Student: How does a small helical binder meet a site that mixes greasy and aromatic side chains with acids and exposed backbone? The target is a Streptococcus Immunity protein 40 domain-containing protein.

Target: MELGKFNFENRGQSLAELGVASYAYTYQDMLAYIDWIELKKFMILGGDVYVERDGGLELTYDSWYYSPKNNDSDLLQSISVAKDYINQYVDSNGKHFYFTVVTSE

Starting minibinder: MSLKESAIKFGEGYEKVSEEEIKDPEIKKKHFNQAMKLISVAKYTNDDAKILQQLVLVRFLLKSVGREELLKKIGEEMKDDPEAFKEIEKILRQ

The two are predicted to dock like this:
Amino acid sequence: MELGKFNFENRGQSLAELGVASYAYTYQDMLAYIDWIELKKFMILGGDVYVERDGGLELTYDSWYYSPKNNDSDLLQSISVAKDYINQYVDSNGKHFYFTVVTSE
Amino acid sequence: MSLKESAIKFGEGYEKVSEEEIKDPEIKKKHFNQAMKLISVAKYTNDDAKILQQLVLVRFLLKSVGREELLKKIGEEMKDDPEAFKEIEKILRQ
């Protein structure tokens, strides 16, 4: 499996109808995407949660962010913060949500 | 669609939150946290167009979170970079 050539844009739900040039992913696909981001050595600055309503996605206003400390641990800490948030969200609310992330690069 | 047009369309979704929902402390907390996320993204991205997009989106949240309360928190987090804080403050006061 070629991890460096994984095109996650084909696995996500487009947010273009909301005016966002990005994709939202189910729980399992987002976890895989975060692992890919870690391999690329990008920091995750934050993310948003969407819910499906009437055949489309709707912003829940649930979100998280990571404030860089500008040290060598930022990459791994940002990944950990993102995974912890998403896992806790799913544990509390179920798996029927979609997630976005914003990376440093 | 341009990044500015995309930000405006996305921000209009924030304005659909009802007056009663805005008074809910939990919704206000969500909006405050999302505003801080947008500021964090703007602070750490290397793309001027994306920086502006994030700051435009924060303006749609100001009626919920309050401009002065938000600017106070941002200033506390940016004590080490007062020049950058001044630029953000200028944009959020426009």

Tutor: It must cover nonpolar surface while giving polar groups partners to replace water. All structures here are predicted, and the binding outcomes are computed from them, not measured.

Student: The first trial changes the binder by K9S+K37Q. What happens?

Tutor: Predicted binding is reduced. On helix 1, K9 hydrogen-bonds to target E17's backbone and touches target L18 and G19; on helix 2, K37 forms a salt bridge with target D48. The variant has no reliable placement. Losing that charge pair may matter, but neither swap is isolated.

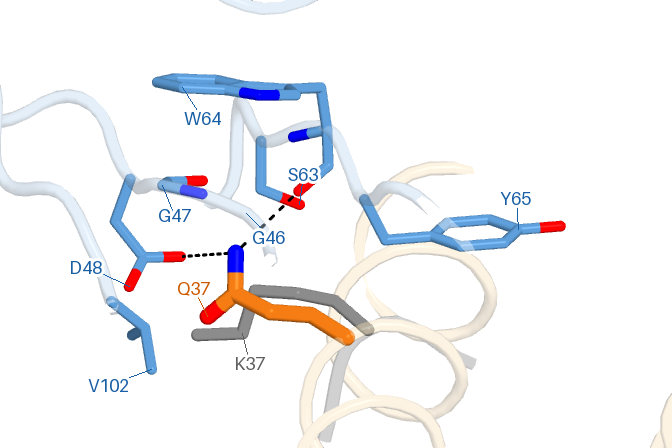
K37Q near target D48 and Y65, with the old side chain gray, the new one orange and target residues blue. Throughout, dashed lines are the polar contacts of just the one model drawn; the text follows the consensus of the predictions, so the two can differ.

Student: What about M36I+V41R?

Tutor: It ranks far lower. These helix 2 residues rest on target Y65 and V102, respectively, and the variant cannot be placed confidently. Branched isoleucine may fit the ring poorly, or arginine may bring bulk and charge into a nonpolar spot.

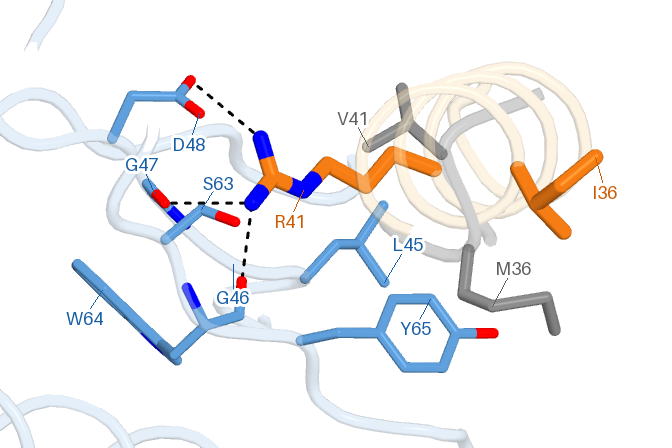
V41R and M36I near target L45, D48 and Y65.

Student: And G13Y?

Tutor: The predicted effect is negative. G13, on helix 1, hydrogen-bonds through its backbone to target Y61. Tyrosine leaves the docking uncertain, perhaps because its ring prevents such a close approach.

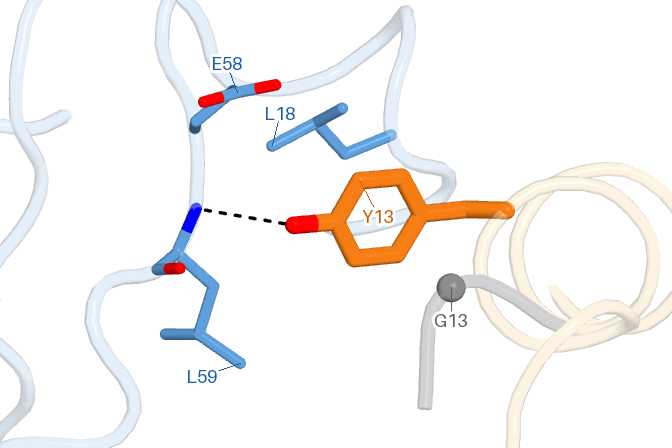
G13Y near target L18, E58 and L59.

Student: How does F10E fare?

Tutor: Predicted binding is improved, making this the working design. Phenylalanine on helix 1 lies against target V20 and L59. Glutamate keeps the first contact and adds a backbone-to-backbone hydrogen bond with target L18. Removing the ring may let the backbones meet.

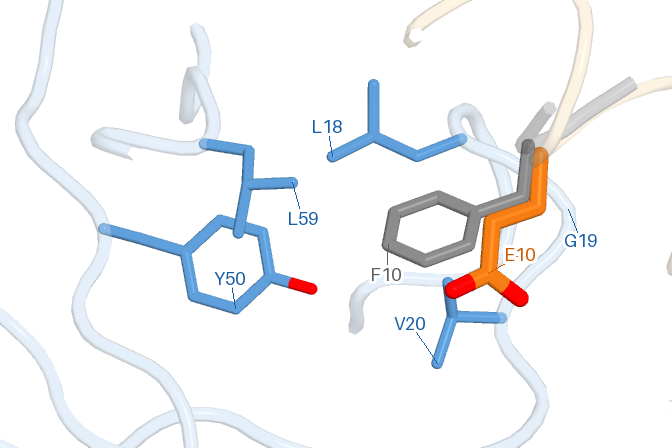
F10E near target L18, V20 and L59.

Student: What does S6Q+N33W+E77M do?

Tutor: It is predicted to be very harmful, with no dependable pose. S6 and helix 4's E77 only graze the target, whereas N33 on helix 2 hydrogen-bonds to target S63's backbone and side chain. Bulky tryptophan could disrupt both bonds, though its share of the effect is unknown.

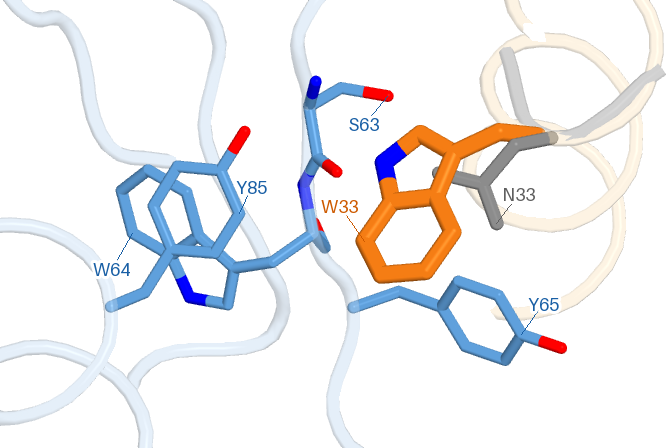
N33W overlaid on the earlier pose, near target S63, W64 and Y65.

Student: And E10D+V17A+S40Q?

Tutor: Predicted binding is sharply reduced, and the placement becomes unclear. Shortening E10 and V17 on helix 1 could weaken their contacts with target V20 and Y61. On helix 2, little S40 fits against target Y65 and bonds to target Y66's backbone, where glutamine may be too long.

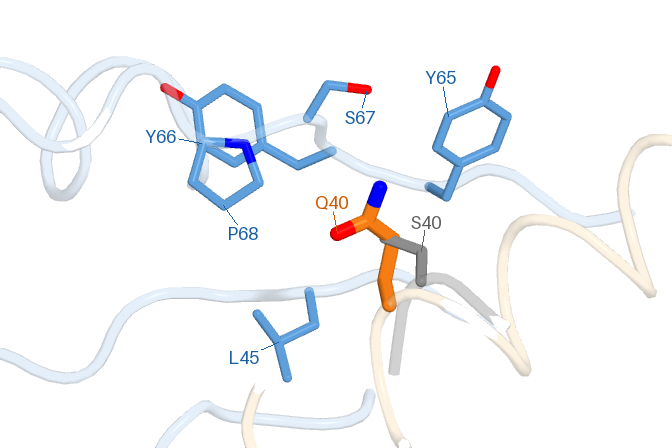
S40Q near target Y65, Y66 and P68.

Student: What comes of Q53E?

Tutor: It ranks lower. Neither residue at this helix 3 position contacts the target steadily. Elsewhere, binder G13 loses its bond to target Y61, but the contacts don't show why.

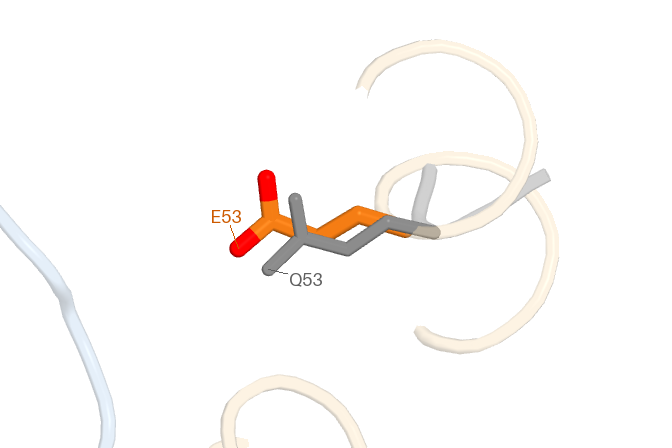
Q53E, with no target residue close enough to draw.

Student: How about K30R?

Tutor: The swap is predicted to be harmful. On helix 2, both lysine and arginine lean on target Y61 and pair with target D62, so the contacts leave the difference unexplained.

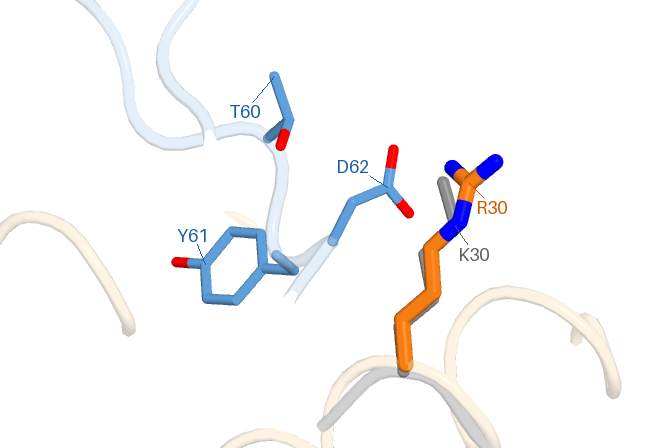
K30R near target T60, Y61 and D62.

Student: And D81N?

Tutor: Predicted binding is essentially unchanged, and the working design stays. This loop position has no lasting target contact as acid or amide. Binder G13's bond disappears here too, so that loss alone need not be costly.

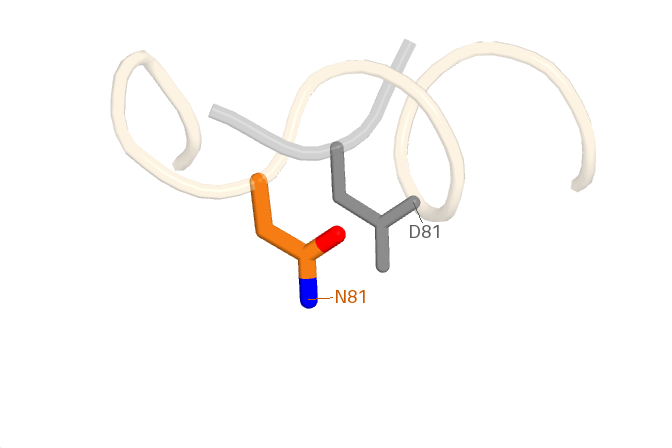
D81N, with no target residue within drawing range.

Student: What happens with Q53E+E77K?

Tutor: The predicted effect is strongly negative. Beforehand, Q53 has no steady partner and E77 merely brushes target Y65; afterwards, no trustworthy pose emerges. The charge changes may matter, but such sparse contacts explain little.

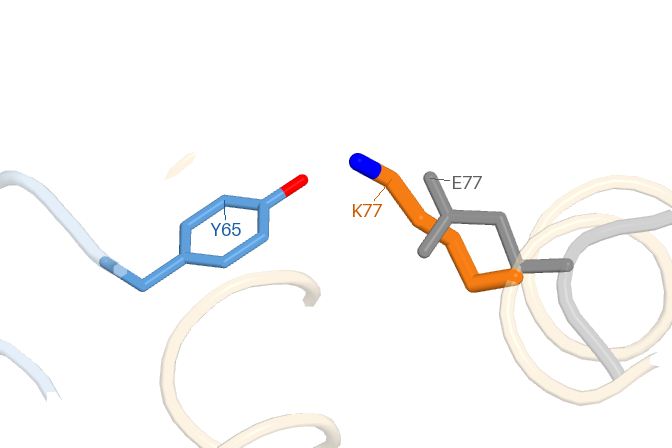
E77K overlaid on the earlier pose, beside target Y65.

Student: And E10Q+Y14I+K50I?

Tutor: This trial ranks lower. Q10 hydrogen-bonds to target G19's backbone instead of target L18's. On helix 1, I14 keeps tyrosine's contact with target Y61 but loses target L59, and helix 3's I50 loses a glancing touch on target V102. Binder S6 and K37 gain contacts, while G13 loses its bond. Thinner nonpolar coverage may outweigh the gains.

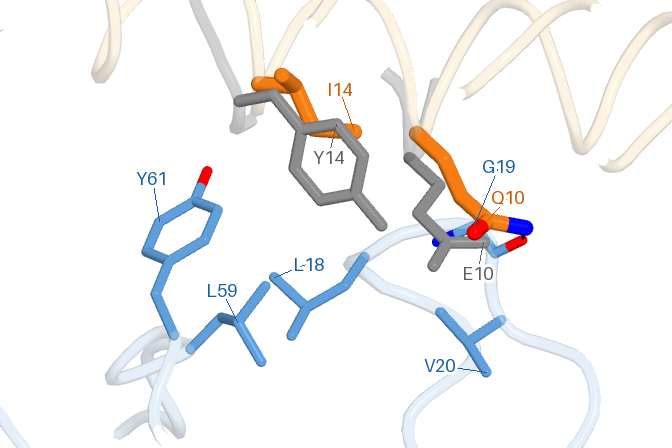
E10Q and Y14I near target G19, V20, L59 and Y61.

Student: What about S6L+Q34S+Y44L?

Tutor: Predicted binding is greatly reduced, with no convincing placement. S6 hardly meets the target, but on helix 2, Q34 hydrogen-bonds to target D48 and S63, and Y44 covers target L45 and P68. Serine may lack the reach, and leucine the broad face, to replace them.

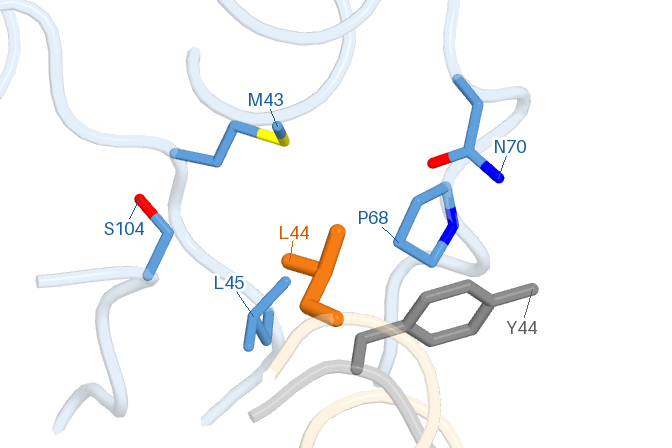
Y44L near target L45, P68 and N70.

Student: How does F32Y+Q53E+V58A fare?

Tutor: It ranks far higher and becomes the working design. None of these positions had steady contacts, but the pose shifts. Y32 on helix 2 now meets target Y65, while E53 lies against target V20 and hydrogen-bonds to target S22 and A21, the latter through its backbone. A58 on helix 3 stays unengaged. Helix 2 gains bonds to target Y61, and binder K9 lets go.

Carboxylates suit hydroxyl and backbone NH donors, yet Q53E alone ranks lower, so any benefit from it seems to depend on the accompanying swaps.

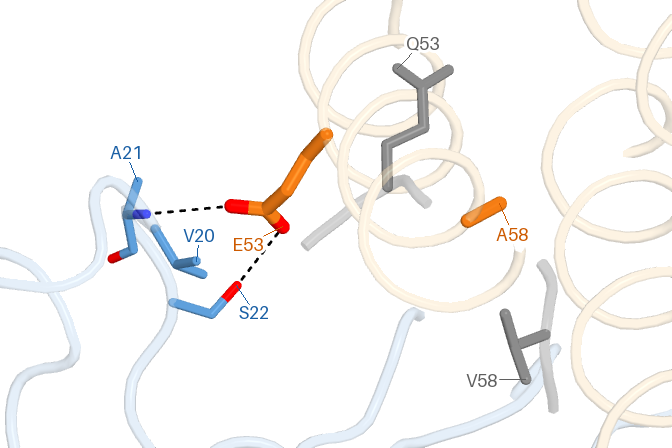
Q53E and V58A near target V20, A21 and S22, with the old binder overlaid on the new pose.

Student: And I27S+K50H+E53D?

Tutor: The combination is predicted to be very harmful, leaving the pose unresolved. I27 on helix 2 only skims target Y61, but K50 now rests on target V102 and hydrogen-bonds to target T103 and E105. Histidine may not reach those partners, and aspartate may fall short of binder E53's.

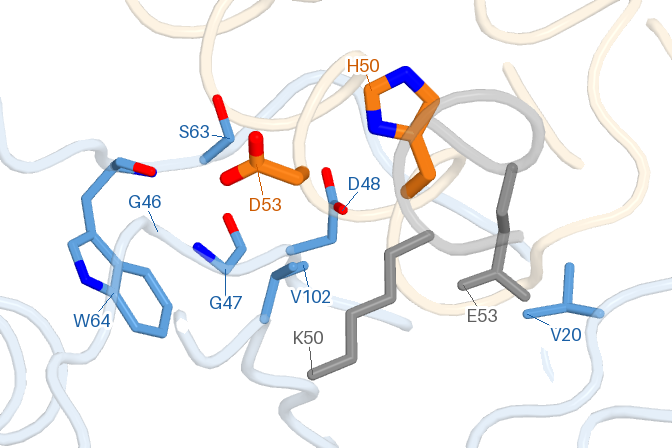
E53D and K50H overlaid on the earlier pose, near target V20, D48 and V102.

Student: What does E10F+F60L do?

Tutor: The predicted effect is positive, and both swaps join the working design. Position 10 now lacks steady contacts with either side chain. On helix 3, L60 nestles against target L59, which F60 scarcely reaches. Binder K30 and Y44 gain hydrogen bonds to target T60 and N70, while binder H31 and Q34 lose some. Leucine may fit better, though the trial doesn't isolate it.

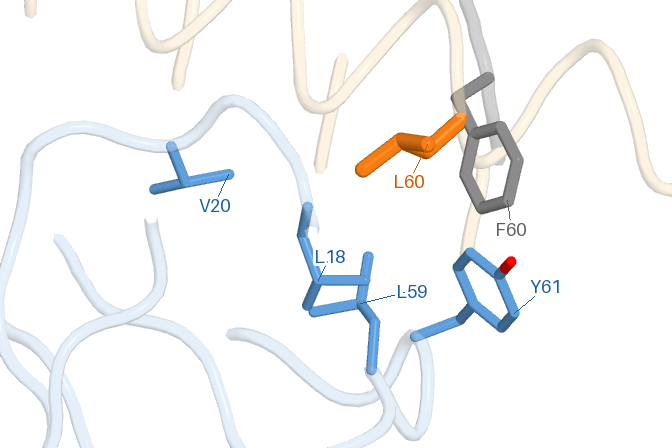
F60L near target V20, L59 and Y61.

Student: And N33E+K50F?

Tutor: Predicted binding is reduced. E33 loses asparagine's bond to target S63's backbone and only grazes target Y65. F50 still touches target V102 but gives up lysine's bonds to target T103. Elsewhere, binder K37 and N46 gain contacts as Y32 and Y44 lose some. Both swaps remove side-chain hydrogen-bond donors, a plausible cost.

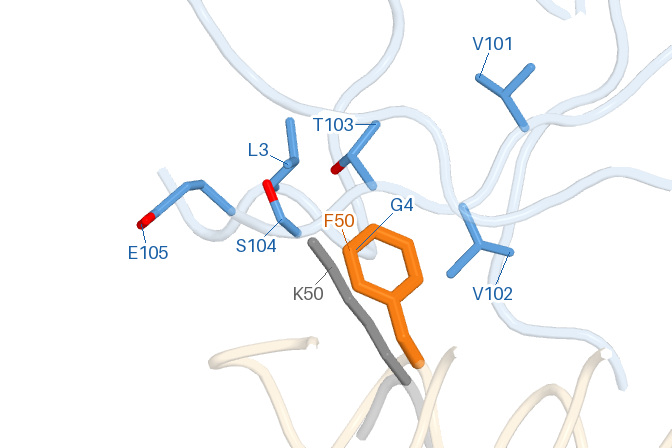
K50F near target V102, T103 and E105.

Student: Which design is best overall?

Tutor: The one carrying F32Y+Q53E+V58A+F60L, with phenylalanine restored at position 10. It ranks far higher than the start, and its predicted interface is confident.

Final sequence: MSLKESAIKFGEGYEKVSEEEIKDPEIKKKHYNQAMKLISVAKYTNDDAKILEQLVLARLLLKSVGREELLKKIGEEMKDDPEAFKEIEKILRQ

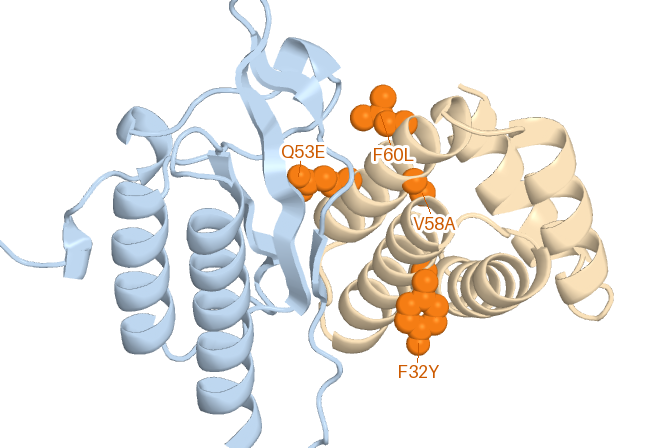
The final complex, with the target pale blue, the binder pale orange and side chains that differ from the start as orange spheres.

Student: So what does this target want?

Tutor: The predictions favor an interface carried by binder helices 2 and 3. Lysines at 30 and 37 pair with target D62 and D48. Compact, polar N33 and S40 bond to the target's backbone, while long K50 and E53 reach target T103 and S22.

For nonpolar coverage, binder Y32 and M36 meet target Y65, binder V41 and Y44 cover target L45, and leucines at 57, 60 and 61 cover target L59 and Y61.

The predictions discourage arginine at 30 and, in the starting pose, tyrosine at 13. Combined swaps suggest, less firmly, avoiding bulk at 33 and 40, charge at 41, a shorter acid at 53, and losing the ring at 44 or the lysines at 37 and 50. As positions 10 and 53 show, a side chain's value can change with the design around it.